A tyrosine on a helix marked one end of the site studied here, a surface that ran from there to a pair of strands and their glycine-rich loop. The target was the HTH-type transcriptional repressor NsrR from Anaerohalosphaera lusitana, and the binder was a helical miniprotein of 78 residues. All structures and binding outcomes described here were computed rather than measured.

Target sequence: MTVSKTEMVILRELQVEIIRRNTDYALRAMIFLANEGRSVPARDIAELCGMPYQITAKLLQKLHKTGLVSSKMGPKGGFELSRGPEEIKVTEIVEVIQGPITVNKCTAGSEGCVRSGSCGLCRKLRELQRDVDGFLDGVSLLDFTIERAERAAK

Starting binder: GERERRYRRVRRALDEVFAALGDPEAFETFRYLFQQQNPDAAFVYLYGVADERGVDDEPLLVIEAPDLDLVERWLREQ

Here is the predicted structure of the unmutated complex.
């Protein structure tokens, strides 16, 4: 059980947030809508979630374009979830706003690593990527609702 | 005063984005949505069109929720 020094990658410690700011905002909006269970105007979503109005409108446009929210027309129109919160995976929201969550460049697609032959780091990071994907695949918007959070805290 | 200074900032933002769009139908649709439906629908529409056409919508960020009556004023002056 030995690992060569060349297979150990000296990792610089970086503070990296895998959920970017606008994705966090979109998640706040979607969780809020899941808790409300009704159509809510964009200005109310922005105010109650503590987010800038124009950013909220822009994010709702993206969520609407991809079918995650639907809009109710008219002067008192607003936005609501297009499906039940248990039917919306968190990864759907994340991918709309920032794209897929990737552990490293070598796990982000076909062109991650330029090394010839096998790379021990890339192999291990692909294993981690699969674990991250597997965990996130099991997370729905319902998992973040107040009712579910209170039940889990018991 | 301060209100008129804010109006000039709002006007500049809207003028810039609609000039970049160069599309009278997009402007009329935005006006209709803003005046006949609601401001939220109008801005969601505008962001969609800007995205589709690669137009920079960052100037719109200066417009805050209390400024919506200034947007209505701008529309009347068009």
């Amino acid at each position: 059980m030995t690992v060569s020094k060349t297979e150990m990658v000296i990792l610089r410690e970086l503070q990296v947030e895998i959920i970017r700011r606008n994705t966090d905002y979109a998640l706040r909006a979607m969780i809020f809508l899941a808790n409300e269970g009704r159509s809510v105007p964009a200005r109310d979503i922005a105010e109650l979630c503590g987010m800038p109005y124009q950013i909220t409108a822009k994010l709702l446009q993206k969520l609407h374009k991809t079918g995650l929210v639907s809009s109710k027309m008219g002067p008192k129109g607003g936005f609501e979830l297009s499906r039940g919160p248990e039917e919306i995976k968190v990864t759907e929201i994340v991918e709309v706003i920032q794209g897929p969550i990737t552990v490293n460049k070598c796990t982000a697609g076909s062109e991650g690593c330029v090394r010839s032959g096998s790379c021990g780091l890339c192999r291990k990071l692909r294993e981690l990527q699969r674990d991250v994907d597997g965990f996130l695949d099991g997370v729905s918007l319902l998992d973040f609702t107040i009712e579910r959070a209170e039940r889990a805290a018991k | 005063g301060e209100r008129e200074r804010r109006y000039r900032r709002v006007r500049r933002a809207l003028d810039e984005v609609f000039a970049a769009l160069g599309d009278p139908e997009a402007f009329e649709t935005f006006r209709y949505l803003f005046q006949q439906q609601n401001p939220d629908a109008a801005f969601v529409y505008l962001y969609g069109v800007a995205d589709e056409r690669g137009v920079d919508d960052e100037p719109l960020l200066v417009i805050e929720a209390p400024d919506l009556d200034l947007v209505e004023r701008w529309l009347r002056e068009q």

In the starting model, binder helix 3 lay against target A42, Y53, Q54, A57, K58, Q61 and F79. Binder Q37 and N38 met the target loop at G74, while helices 4 and 5 reached target Y53, I55 and K58. Every edit was made in the binder, and each round was compared with the template, the best design up to that point.

Round 1 combined N38D, V44H and Y47M. Binder N38 had hydrogen-bonded to the target G74 backbone, V44 had rested on target Q61 and F79, and Y47 had lain along target Q54, A57, K58 and Q61, with a hydrogen bond to Q54. The result was a large predicted loss, and the binder could no longer be placed reliably. A polar ring may have fitted poorly in the valine's space, but the edits were not separated.

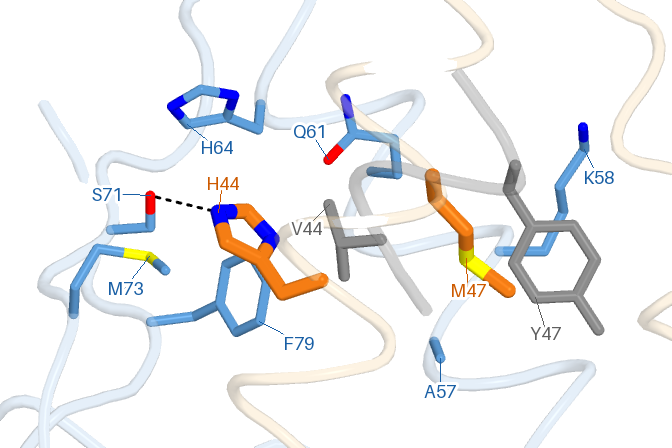
Y47M and V44H near target A57, K58, Q61 and F79, with old side chains in gray, new ones in orange and target residues in blue. Dashes in these pictures mark polar contacts in a single prediction; the text counts only contacts that most of the models share.

Round 2 introduced A41F in helix 3, where the alanine had made no consistent contact with the target. A large predicted loss followed, with no dependable binding position. The ring may have lacked room in this arrangement of the interface.

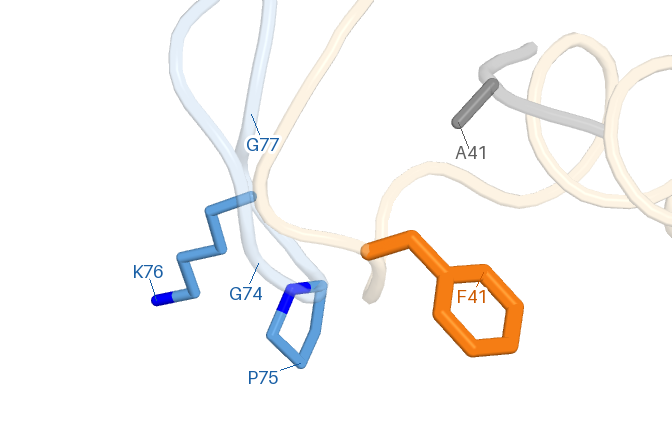
A41F overlaid on the earlier pose, beside target G74, P75, K76 and G77.

In round 3, Q36L replaced a helix 2 glutamine that had only grazed target P75. The predicted loss was large and the docking uncertain. So light a contact did not explain the size of the effect.

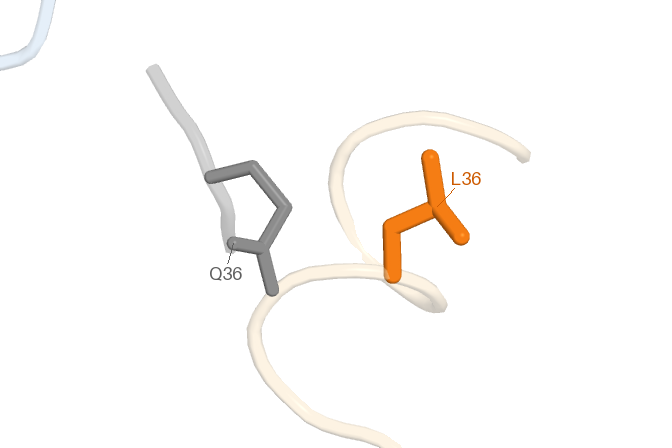
Q36L overlaid on the earlier pose, with no target residue near enough to draw.

Round 4 tested D40Y. This helix 3 aspartate had sat against target A42 and hydrogen-bonded to its backbone and to target Y53. The edit brought a predicted loss and left the complex poorly defined. A compact carboxylate readily accepts hydrogen bonds from backbone amides and hydroxyls, and tyrosine probably could not reproduce that geometry.

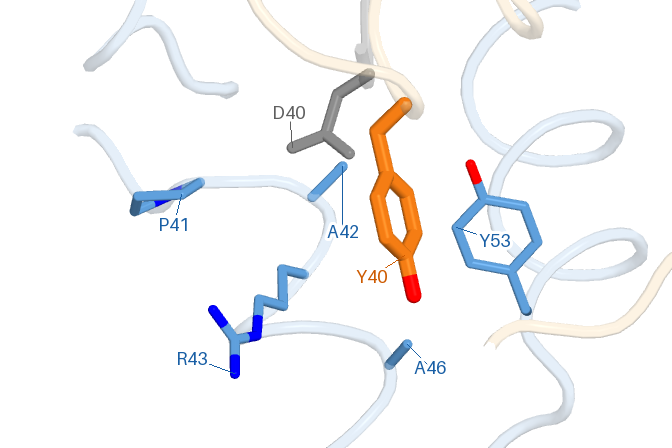
D40Y with target P41, A42, R43, A46 and Y53.

Round 5 made L68V in helix 5, shortening a side chain that had leaned on target Y53. It produced a large predicted loss, without a trustworthy pose. Valine's shorter reach and its weaker preference for helices could both have contributed.

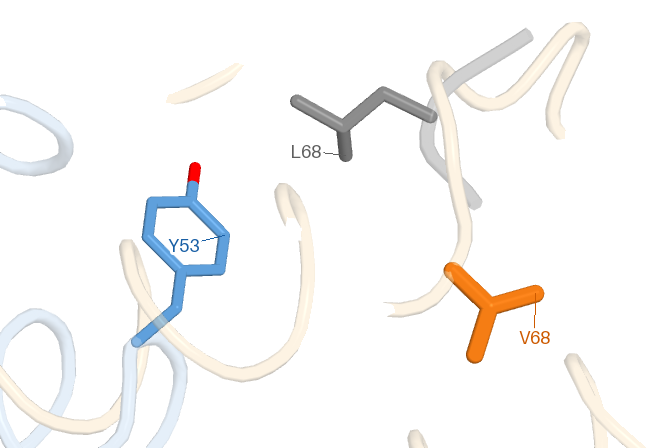
L68V overlaid on the earlier pose, near target Y53.

In round 6, L60S changed a helix 4 leucine that had brushed target Q54. The outcome was a predicted loss, and no reliable placement emerged. Serine removed nonpolar bulk that may have supported the binder's helices or the edge of the interface.

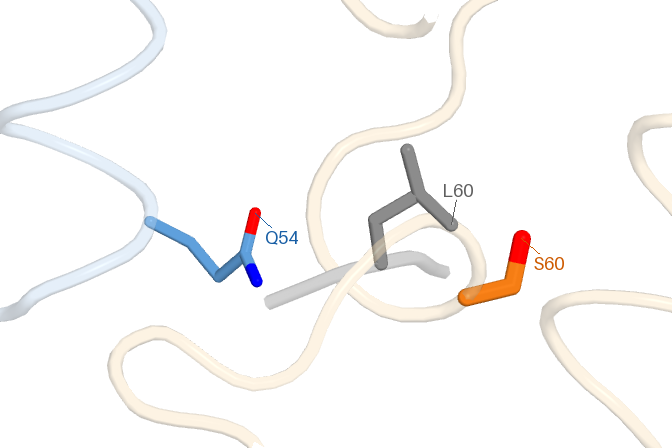
L60S overlaid on the earlier pose, near target Q54.

Round 7 joined P39R, F43L and L68D. Binder P39 had lightly touched target Y53, F43 had rested on target Q54, and L68 had lain against target Y53. Together they gave a large predicted loss and no settled pose. A charge in place of the nonpolar L68 was a plausible cause, although either helix 3 edit could have shared the blame.

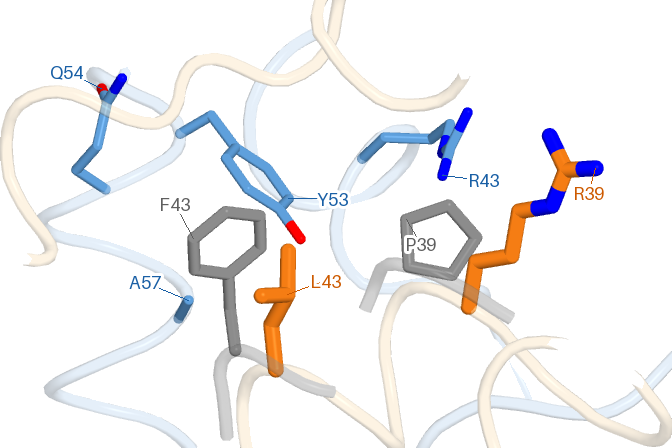
F43L and P39R with target R43, Y53, Q54 and A57.

Round 8 introduced A65P at the start of helix 5, where alanine had contacted target Y53. This yielded a predicted gain, and the variant became the template. The proline lay against target R43. Proline is often well accommodated in a helix's first turn, and its rigidity may have steadied this part of the binder.

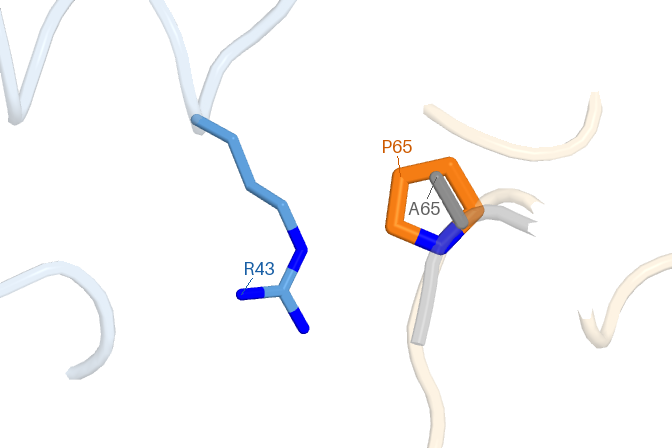
A65P near target R43, with the old binder overlaid on the new pose.

Round 9 applied A41F to the new template, in which the alanine just reached target S71 and F79. The predicted loss was large, and the binder's position was unresolved. The proline alone had apparently not created a setting that could accept the ring.

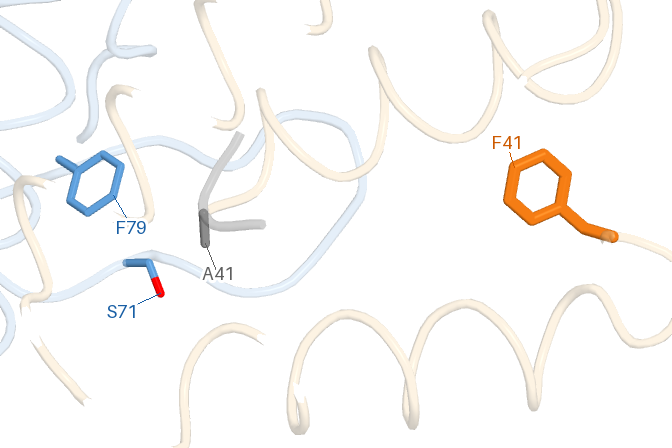
A41F overlaid on the earlier pose, beside target S71 and F79.

In round 10, E64D shortened a loop glutamate that had made glancing contact with target R43. A predicted loss resulted. The aspartate held no consistent target contact, so the shorter side chain may have drawn the negative charge away from the arginine in this pose.

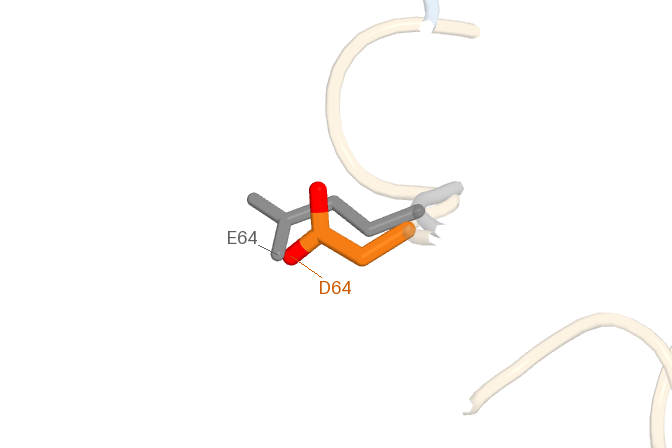
E64D with the old binder overlaid on the new pose and no target residue near enough to draw.

Round 11 tested Y47Q, at a tyrosine that now lay across target Y53, Q54 and A57. Predicted binding was essentially unchanged, and the template was retained. The glutamine hydrogen-bonded to target Q54 and contacted A57 and K58, while binder D40 gained a salt bridge and a backbone hydrogen bond with target R43. These polar interactions may have made up for the missing ring.

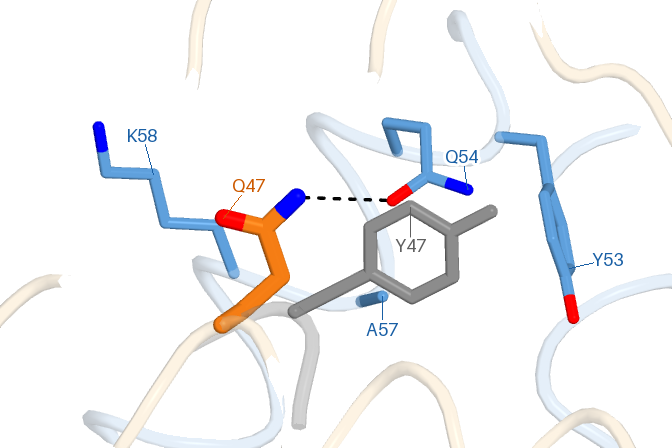
Y47Q with target Y53, Q54, A57 and K58.

Round 12 combined A41F, Y47H and A50L, all in helix 3. Binder A41 had skimmed target S71 and F79, Y47 had covered target Y53, Q54 and A57, and A50 had no regular partner on the target. The combination gave a predicted gain, and all three edits were carried forward. Binder F41 now nestled against target H64, S71 and F79, and H47 lay on target Y53 and A57, while L50 made no lasting contact. Because A41F alone had twice caused a large predicted loss, its acceptance appeared to depend on one or both companions. The smaller residue at 47 perhaps let the helix settle so that the phenylalanine fitted.

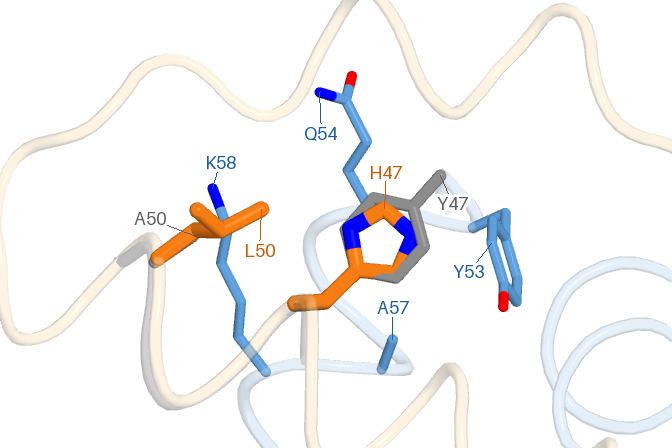
Y47H and A50L with target Y53, Q54, A57 and K58.

Round 13 brought together N38E, F43L and V44I. Binder N38 had hydrogen-bonded to target S71 and the K72 backbone and touched G77. Binder F43 had grazed target Y53, and V44 had sat among target A57, L60, Q61 and F79. The set led to a predicted loss. In a shifted pose, E38 met target M73 and the G74 backbone, L43 contacted target Y53 and Q54, and I44 kept the valine's partners except target L60. Binder D40 traded target P41 and A42 for R43, and binder Q37 lost its backbone hydrogen bond to target G74. The larger residues at 38 and 44 may have displaced the helix, but no edit was isolated.

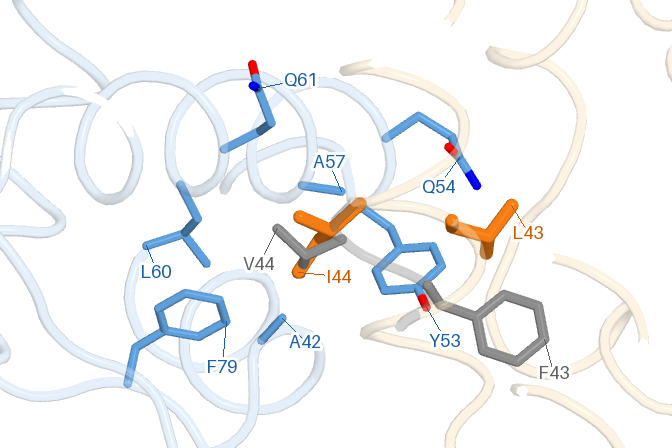
V44I and F43L with target Y53, Q54, A57, L60, Q61 and F79.

Round 14 made E64D on the current template, where the glutamate lightly touched target R43. Here it produced a predicted gain and was kept. The aspartate only brushed target Y53, but the pose shifted. Binder N38 left target K72 and G77 to bond with the G74 backbone, binder Q37 rearranged its hydrogen bond to G74, and binder D40 gained one to the target R43 backbone. The contrast with round 10 suggested that the benefit came from repositioning that relied on the round 12 edits.

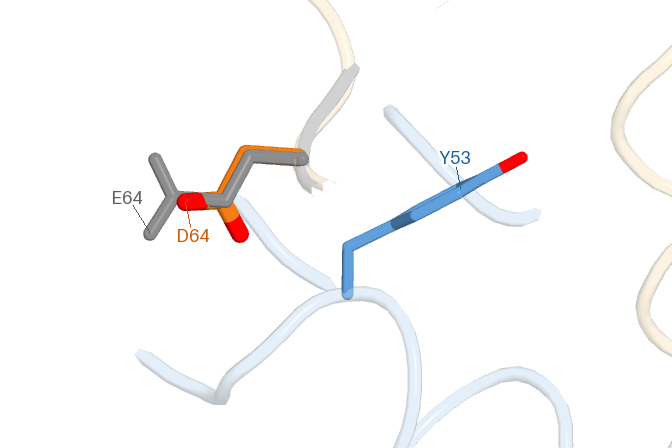
E64D near target Y53, with the old binder overlaid on the new pose.

In round 15, V44A trimmed the valine lying against target A57, Q61 and F79. There was no clear predicted gain or loss, and valine stayed. Alanine only just reached the same residues, and binder H47 lost contact with target A57. Close packing at position 44 therefore seemed dispensable in this template.

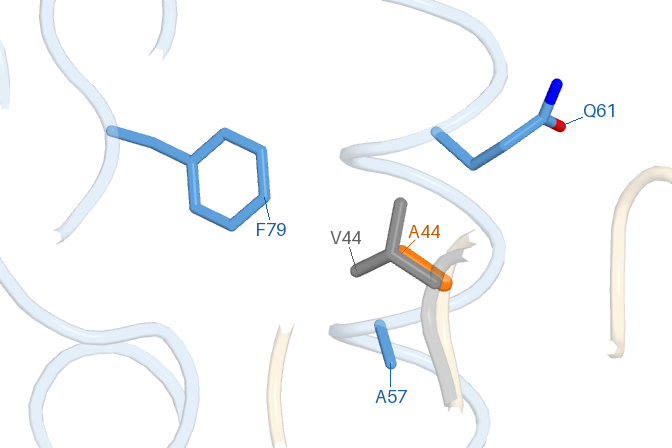
V44A with target A57, Q61 and F79.

Round 16 tested L68A, at a leucine by then in marginal contact with target R43 and Y53. It registered a predicted loss. Alanine made no stable contact, and as the pose moved, binder Q37 and N38 returned toward their arrangement before round 14. Together with the valine and aspartate variants, this suggested that leucine helped hold the binder's shape or orientation.

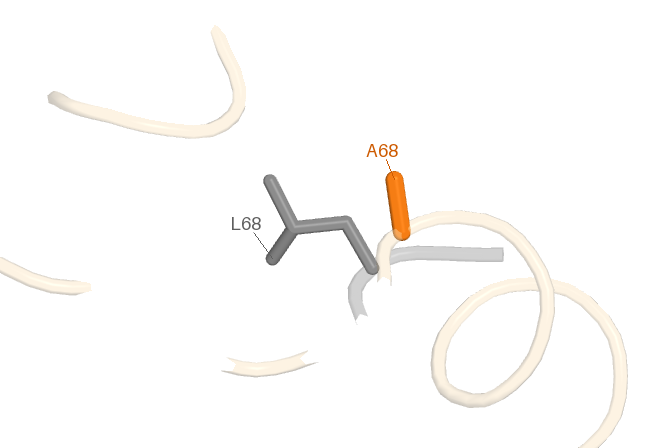
L68A with the old binder overlaid on the new pose and no target residue near enough to draw.

Round 17 examined N38D alone. The asparagine had hydrogen-bonded to target R43 and the backbones of G74 and P75, and had rested on P75. The prediction stayed about level, so the edit was not adopted. Aspartate formed a salt bridge with target R43, which may have offset the disappearance of the hydrogen bonds from binder positions 37 and 38 to the target loop.

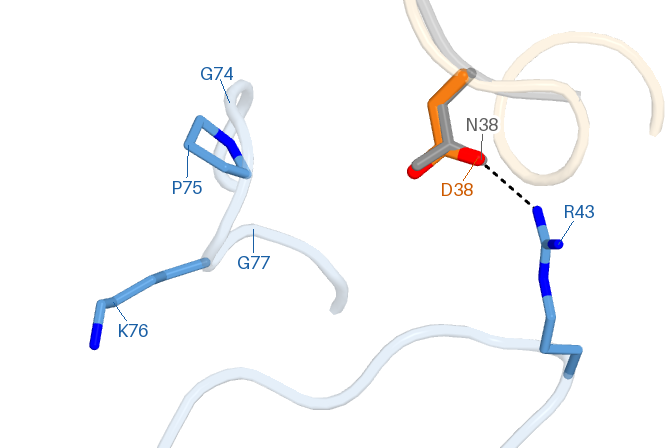
N38D with target R43, G74, P75, K76 and G77.

In round 18, L60F enlarged the binder leucine lying against target Q54. The edit was about neutral for predicted binding, and the template stood. Phenylalanine kept the Q54 contact, although binder D57 no longer packed against target K58. Read alongside L60S, this suggested that nonpolar bulk mattered more than exact shape.

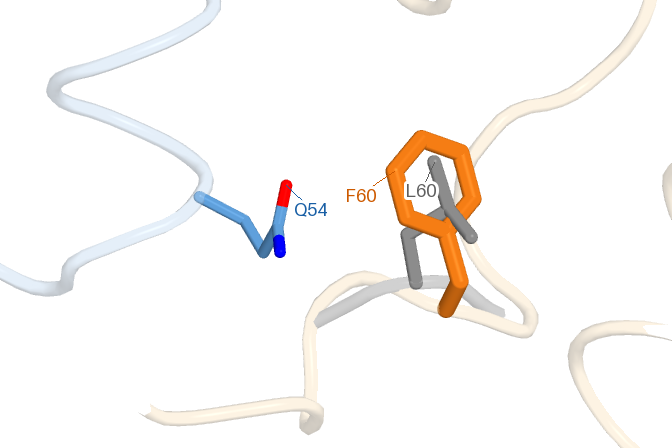
L60F with target Q54.

The best design was the one from round 14, which carried A41F, Y47H, A50L, E64D and A65P. It showed a large predicted gain over the start and had a confidently modelled interface.

Final binder: GERERRYRRVRRALDEVFAALGDPEAFETFRYLFQQQNPDFAFVYLHGVLDERGVDDEPLLVIDPPDLDLVERWLREQ

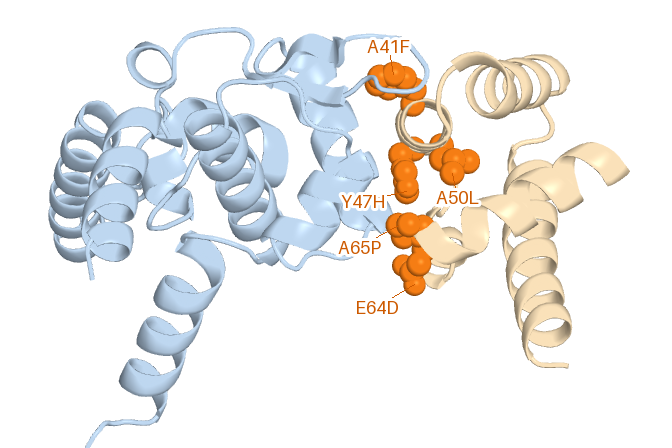
The whole final complex, with the target in pale blue, the binder in pale orange and side chains that differ from the start as orange spheres.

Overall, the predictions favored an interface carried by binder helix 3. They preferred aspartate to tyrosine at position 40, where it bonded to target Y53, R43 and the A42 backbone. Phenylalanine at 41 covered target S71 to M73 and G77 to F79, but was accepted only alongside H47 and L50. Binder F43 lay on target Q54, valine or alanine sufficed at 44 opposite target A57, Q61 and F79, and position 47 suited a side chain able to hydrogen-bond to target Q54.

Around that helix, the best model placed amides at binder positions 37 and 38 against the target G74 loop, with aspartate tolerated at 38. It paired an acid at binder position 57 with target K58, and bulky nonpolar residues at 60 and 61 with target Q54 and I55. The predictions also favored proline at 65 and leucine at 68, and aspartate at 64 only once helix 3 had been remodelled. They argued against leucine at 36, serine at 60, shorter side chains at 68 and phenylalanine added at 41 by itself, so positions with little target contact could not be assumed free to change.